An arginine on a strand of the target, next to a tyrosine and a histidine, gives this site a distinctive polar corner. Nearby, leucines and isoleucines form a hydrophobic patch between strand and helices. The target is an ABM domain-containing protein from Exiguobacterium, and the design is a 93-residue helical minibinder.

Target sequence: MSYGLIGKLTAVPGERETLLAILLEAATAMEREPTCTAYRVNVSLDDESIVVYEVWESIEAHQQSLSLETTQTLIGKARPILANIERLAVFEPRDGH

Starting binder sequence: DFEFEEEDSEEEIEKFEEIVYKLAENNPFALFFLFWDVAEQGDERLVKILIEVIVEKLDEDEYKEIMEDFKKVADKGNYYASRKIVEKAIKKR

Folding the sequences together gives this model.
């Protein structure tokens, strides 16, 4: 069952562009992951946060992705500059544009 | 068949536990994201395994940080059972 999630990440003041660069690097790396069917990085229009939309082939695929070297590198770079992180939604994609 | 179901459950638990130990050794902060997934699944066995490994592997500062984050996740997502397990673990410390 496909597993979708939307996360909201907020960097400490002054570090949003650094966090954005890190997340865009992650999105590029996820293009090589066959179990990741979407990884979209979005700059919020409402505040200084960044919104990430992800779709994985299964929840287990997402759990496995946390062990990837690329994911561990992403987390290691992002953690020192993260002020907040939330999960806005989880969902099962059904189809559409 | 009940035996078939038990075997599937044991295999799922072993795979999950392997991921938890790997993250605990390499990047404990990633356990925060794993907790979101298992709280969403609502399987108390997986939540308990995660907490047991955290107690075993993380030092006091790492433990406090991640357990506080787990509580926030459980509260925000309205994951009542997971919240109770987390709160109980925090009180033991």

All structures and effects described here come from computational prediction, not measurement.

At the start, the binder's helix 2 lays Phe29, Phe32, Phe33, Leu34 and Trp36 across target Leu66, Ile75 and Ile85, while its Asp37 meets target Arg87, Tyr3 and His62. Helix 1 runs along target Gln63, Gln64 and Ser67, and helix 4 forms salt bridges with target Arg79 and Glu86. Each step is made on, and compared with, the best design so far.

## Step 1: A30S

The binder's Ala30, in helix 2, only grazes target Leu66 and Ile75. Serine here is predicted to improve binding and is carried forward. Ser30 hydrogen-bonds to target Gln72 and rests against Ile75, and binder Phe29 gains contact with target Leu82. The small hydroxyl probably supplies a polar partner without crowding the interface.

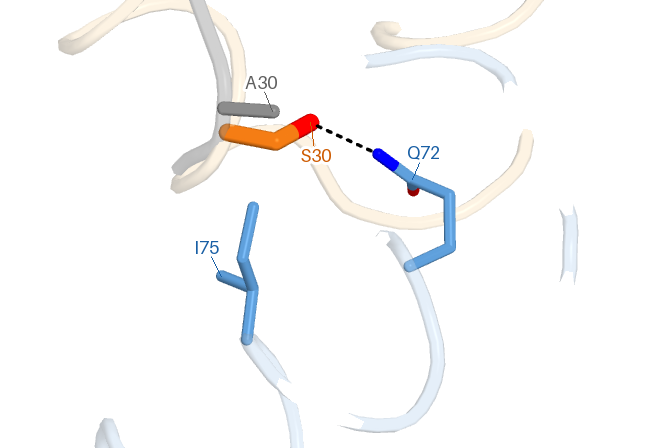
A30S beside target Gln72 and Ile75, with the old side chain gray, the new one orange and target residues blue. Here and below, any dashes link polar atoms that lie close in one sampled model; a bond that most other predictions lack is treated as absent in the text.

## Step 2: W36V+G77N

Binder Trp36 covers target Ile85, Glu86 and Arg87, while Gly77 in helix 4 has no steady contact. The pair ranks worse and is dropped. Asn77 bonds to the backbone of target Ile85 and touches Glu86, but Val36 reaches only Ile85, and binder Asp37 loses target Tyr3. These losses may outweigh the new bond.

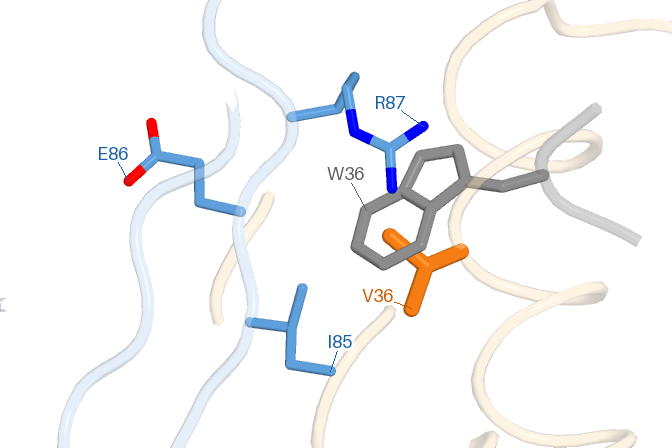
W36V with target Ile85, Glu86 and Arg87.

## Step 3: I19L

In binder helix 1, Ile19 lies against target Gln63 and Gln64. Leucine leaves the ranking essentially unchanged and is not adopted. It touches the same glutamines, suggesting that either branching pattern fits here.

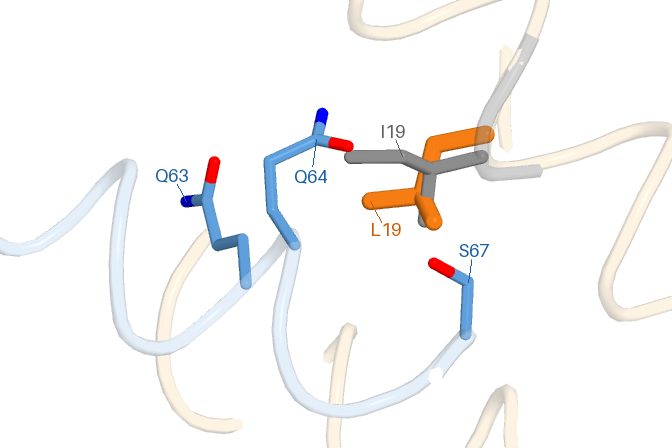
I19L near target Gln63, Gln64 and Ser67.

## Step 4: W36V+E62D

Valine again replaces binder Trp36, which spans target Ile85 to Arg87, and Glu62, without a steady contact in helix 4, is shortened. The calculation disfavors the combination, so neither mutation stays. Val36 touches only target Arg87, and Asp62 scarcely reaches target Arg79. Reduced coverage of the strand is a plausible cause, although W36V is not tested alone.

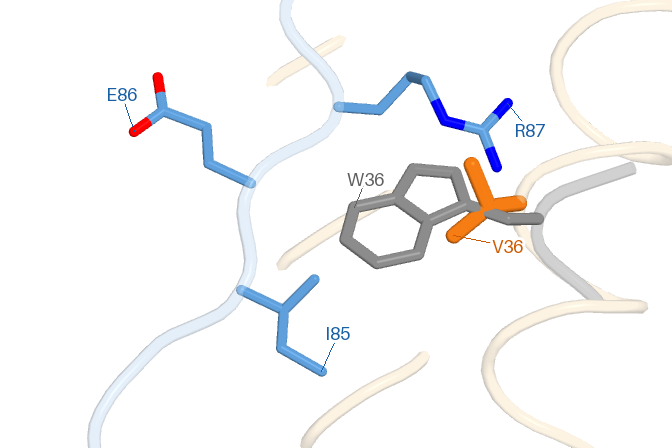
W36V against target Ile85, Glu86 and Arg87.

## Step 5: I19L+Q41M

Binder Ile19 contacts target Gln63 and Gln64, and Gln41 in helix 2 touches target Ile59 and hydrogen-bonds to Gln63. The double mutant ranks about level and is set aside. Leu19 adds target Ser67, while Met41 keeps Ile59 but gives up the hydrogen bond. Either these changes matter little or they cancel.

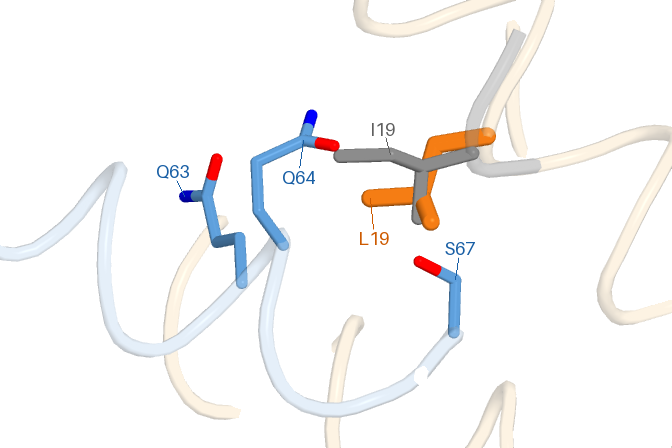
I19L alongside target Gln63, Gln64 and Ser67.

## Step 6: F32L+D69R

Binder Phe32 rests on target Ile85, and Asp69 in helix 4 has no stable target partner. This pair is favored by the calculation, and both mutations join A30S. The contacts do not explain why: Leu32 only brushes Ile85, and Arg69 makes no steady contact.

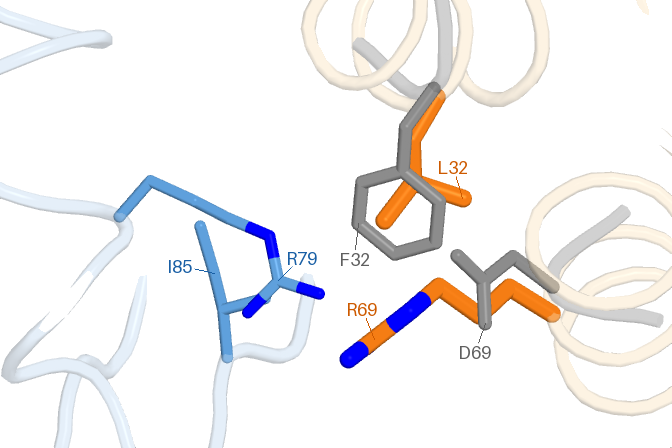
F32L+D69R with target Arg79 and Ile85.

## Step 7: N26Q+F29L

Asn26 in binder helix 1 grazes target Gln72, while Phe29 sits among target Ile75, Arg79 and Leu82. The variant ranks far worse and is discarded. Gln26 gains a bond to the backbone of target Ser67, but Leu29 retains only Arg79, and binder Ser30 also loses Ile75. Lost hydrophobic packing seems the likelier cause, though the mutations are not separated here.

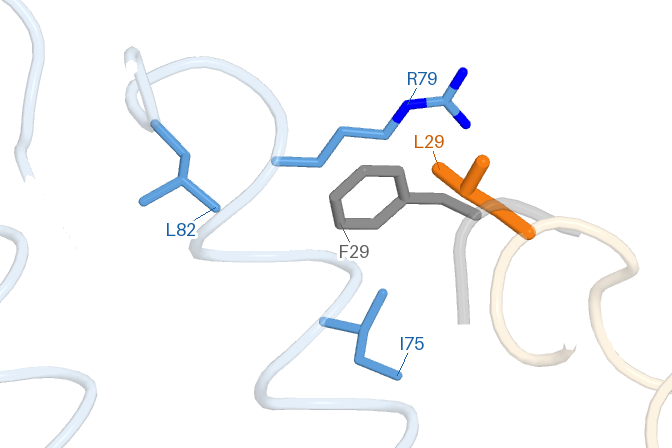
F29L among target Ile75, Arg79 and Leu82.

## Step 8: F29P

Binder Phe29 now changes alone, removing its ring from target Ile75, Arg79 and Leu82. Proline is predicted to impair binding, so phenylalanine stays. Like leucine, it keeps only the Arg79 contact, which suggests that the position needs the reach of a large hydrophobic side chain.

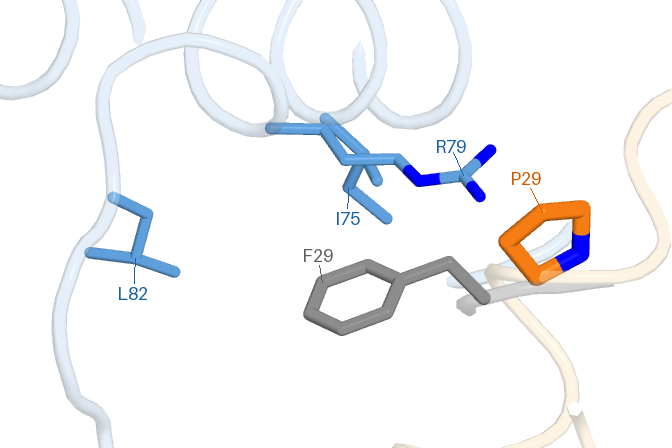
F29P facing target Ile75, Arg79 and Leu82.

## Step 9: F16Y+F33V

Phe16 in binder helix 1 touches target Gln63, and Phe33 contacts target Leu66, Ile75 and Ile85. The calculation shows no real preference, and both phenylalanines remain. Tyr16 hardly reaches Gln63, and Val33 keeps only Leu66. New helix 1 contacts with target Ser67 and Gln72 may offset the losses.

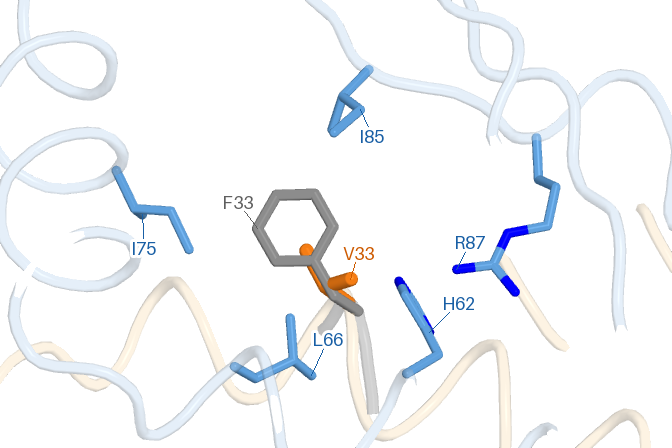
F33V with target His62, Leu66, Ile75, Ile85 and Arg87.

## Step 10: K76I

Lys76 in binder helix 4 forms a salt bridge with target Glu86. Isoleucine is disfavored by the calculation and is not kept. It lies against target Asn84 and Glu86 but cannot pair with the charge, a likely cost. Binder Asp37 also loses some packing.

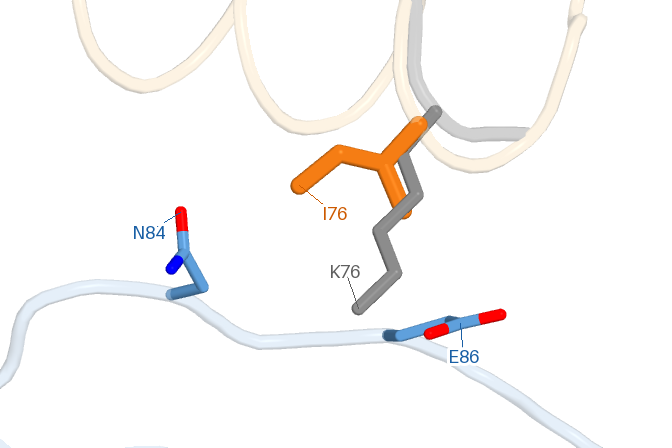
K76I near target Asn84 and Glu86, with the old binder laid onto the new pose.

## Step 11: W36V+G77N

The mutations of step 2 return, now on a binder carrying F32L+D69R. Its Trp36 still covers target Ile85 to Arg87, and its Gly77 still lacks a partner. This time the pair ranks better and is carried forward.

Val36 touches both Ile85 and Arg87 of the target, and Asn77 hydrogen-bonds to the backbone of both while resting on Glu86. An amide can donate and accept hydrogen bonds, which suits an exposed strand edge. The reversal points to a dependence on F32L+D69R, perhaps because less bulk at binder positions 32 and 36 lets helix 4 settle against the strand.

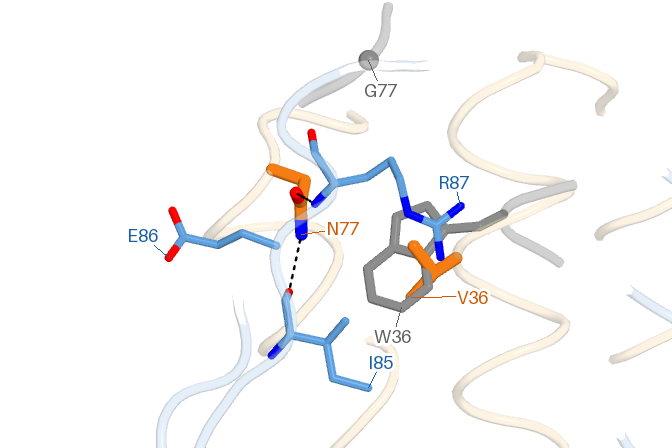
W36V+G77N along target Ile85, Glu86 and Arg87.

## Step 12: K22R+K76G

Lys22 in binder helix 1 touches target Ser67, and Lys76 now lies against target Asn84 and Glu86. The pair is predicted to impair binding greatly and is dropped. Arg22 hydrogen-bonds to target Gln64 and Ser67, but Gly76 has no steady contact, and binder Leu23 loses Ser67. Glycine may both remove packing and loosen helix 4, although arginine could share the blame.

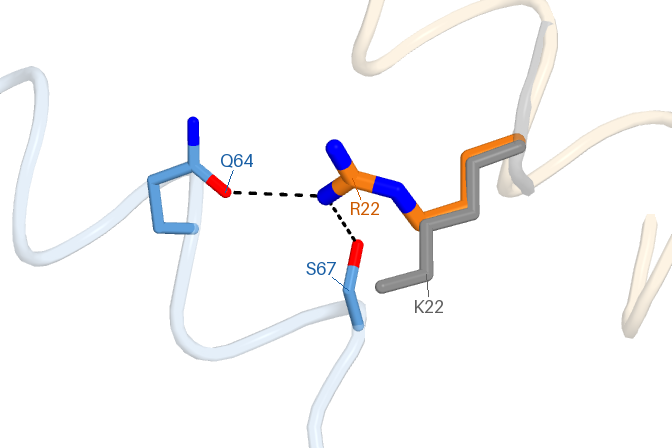
K22R beside target Gln64 and Ser67.

## Step 13: R69F

In the best design so far, binder Arg69 hydrogen-bonds to the backbone of target Arg79 and Leu82. Phenylalanine ranks far worse, so arginine stays. The ring contacts target Leu82 and Ala83, while binder Glu40, Gln41 and Lys76 lose contacts elsewhere. This stretch of target backbone apparently needs hydrogen-bond donors, which a phenyl ring lacks.

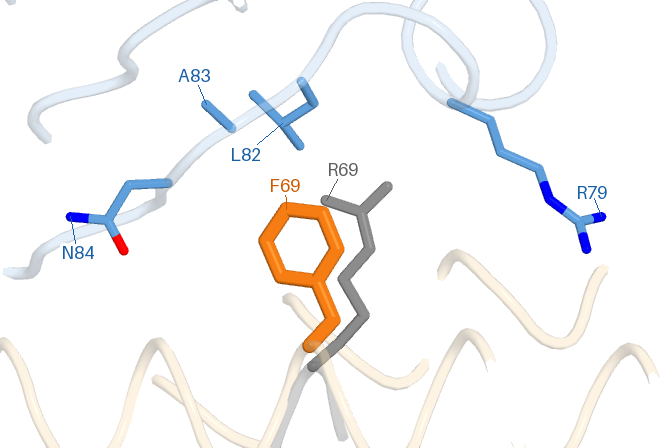
R69F with target Arg79, Leu82, Ala83 and Asn84.

## Step 14: L34I+D37Y

Binder Leu34 touches target Gln63 and Leu66, while Asp37 bonds to target Tyr3 and His62 and pairs with Arg87. The calculation strongly disfavors this variant, and it is discarded. Ile34 keeps only Leu66, and Tyr37 leans on target Ile59 and Arg87 with none of those polar bonds. Losing a compact carboxylate from this corner is the probable cause, but L34I may contribute.

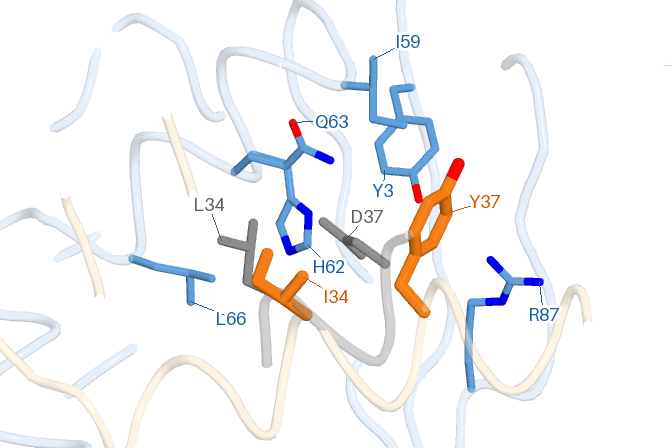
L34I+D37Y with target Tyr3, Ile59, His62, Gln63, Leu66 and Arg87.

## Step 15: Q41M

Binder Gln41 now simply rests on target Ile59. Methionine makes no appreciable difference to predicted binding and is not retained. It only skims target Ile59 and Val90. Together with step 5, this suggests a tolerant position at the rim.

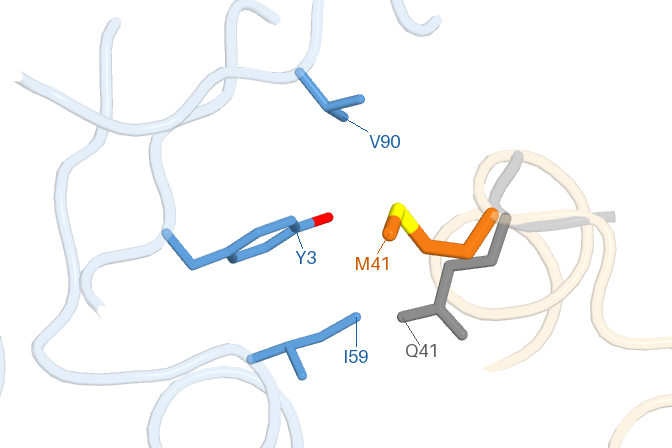
Q41M near target Tyr3, Ile59 and Val90.

## Step 16: F16S+V73H

Both binder residues make only glancing contact, Phe16 with target Gln63 and Val73, in helix 4, with target Asn84 and Ile85. The pair ranks far worse and is dropped. Ser16 has no steady contact, and His73 only brushes the strand. Hydrogen bonds disappear from binder Asn27, Asp37 and Asn77 to target Gln72, Tyr3 and Ile85, respectively. Polar replacements may disturb the binder's own packing and so displace these groups.

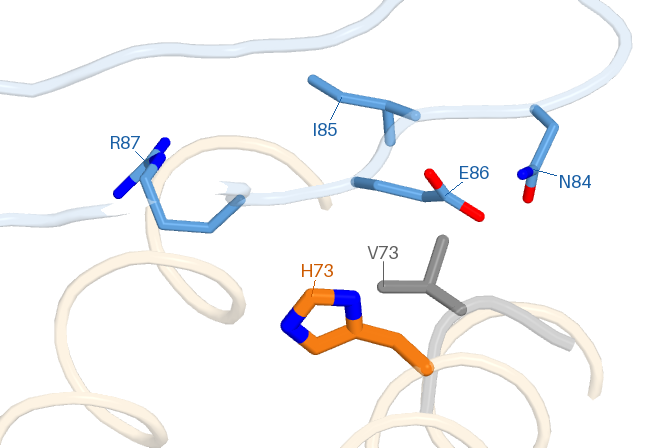
V73H beside target Asn84, Ile85, Glu86 and Arg87.

## Step 17: L32M

Binder Leu32 now sits against target Ile85. Methionine is predicted to impair binding severely, and leucine remains. Met32 still touches Ile85, but binder Asn77 loses its contact with target Glu86 and its bond to the Arg87 backbone. That bond is also absent with Phe32 in step 2, so leucine's shape may be what lets Asn77 seat fully.

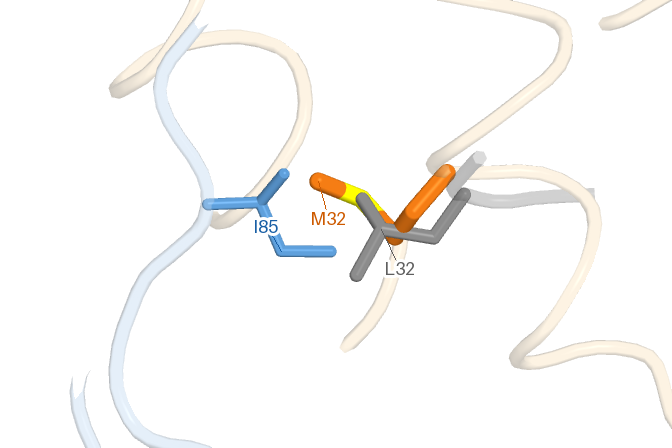
L32M against target Ile85.

## Step 18: I19L+N26Q

On binder helix 1, Ile19 touches target Gln64, and Asn26 grazes target Gln72. The calculation favors the pair, and both are kept. Leu19 reaches target Gln63 as well as Gln64. Gln26 bonds to the backbone of target Ser67 and lies against Ser67 and Gln72, while binder Asn27 lets go of Gln72.

The longer amide plausibly helps, since I19L alone is neutral in step 3, but the background has changed and neither mutation is isolated here. The result also adds to the suspicion that F29L causes the drop in step 7.

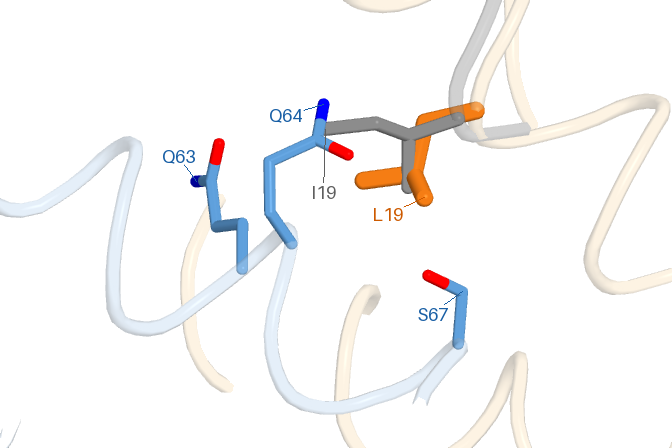
I19L with target Gln63, Gln64 and Ser67.

## Step 19: E44Y+E62D

Neither Glu44 in binder helix 3 nor Glu62 in helix 4 steadily contacts the target. The variant ranks about the same and is not adopted. Tyr44 finds no partner, while Asp62 forms a salt bridge with target Arg79 and binder Asn27 gains a hydrogen bond to it. These links may add little because binder Glu65 already pairs with that arginine.

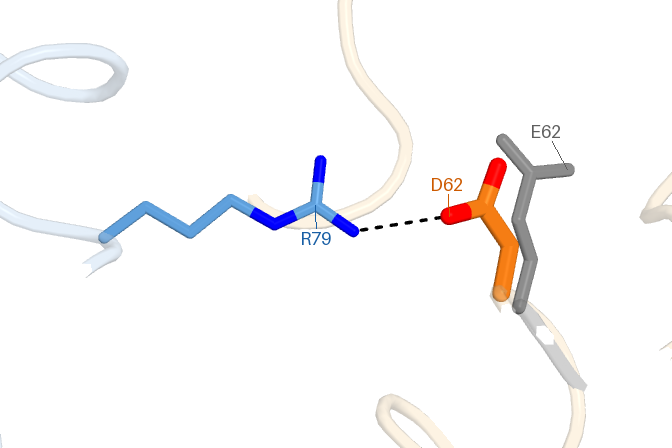
E62D beside target Arg79.

## The resulting design

The overall best design comes from step 18 and carries I19L+N26Q+A30S+F32L+W36V+D69R+G77N. It ranks far better than the start, and its interface is predicted with confidence.

Final binder sequence: DFEFEEEDSEEEIEKFEELVYKLAEQNPFSLLFLFVDVAEQGDERLVKILIEVIVEKLDEDEYKEIMERFKKVADKNNYYASRKIVEKAIKKR

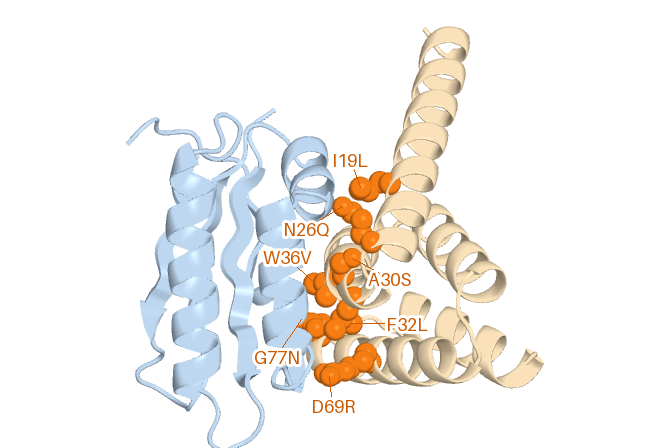
The whole final complex, with the target pale blue, the binder pale orange and side chains that differ from the start as orange spheres.

## What this target wants

The predictions favor a hydrophobic face on binder helix 2, bordered by well-placed polar groups. Phe29 supplies a large ring for target Ile75, Arg79 and Leu82, and Ser30 a small hydroxyl for target Gln72. Phe33 and Leu34 cover target Leu66, while Asp37 offers a compact acid to target Tyr3, His62 and Arg87.

They also favor hydrogen bonds to exposed target backbone: from binder Arg69 to Arg79 and Leu82, from binder Asn77 to Ile85 and Arg87, and from binder Gln26 to Ser67. Modest branched side chains at binder positions 32 and 36 appear to suit this arrangement. Positions 32, 36, 69 and 77 are best treated as a group, since W36V+G77N is favored only once F32L+D69R is present. Binder position 76 does best as lysine, beside target Glu86.

The calculation argues directly against proline at binder position 29, methionine at 32, phenylalanine at 69 and isoleucine at 76. Evidence against F29L, D37Y, K76G and the polar replacements F16S and V73H comes only from pairs. Methionine at 41 and an extra salt bridge from 62 bring no evident predicted gain, so a new contact alone is a weak reason to keep a mutation.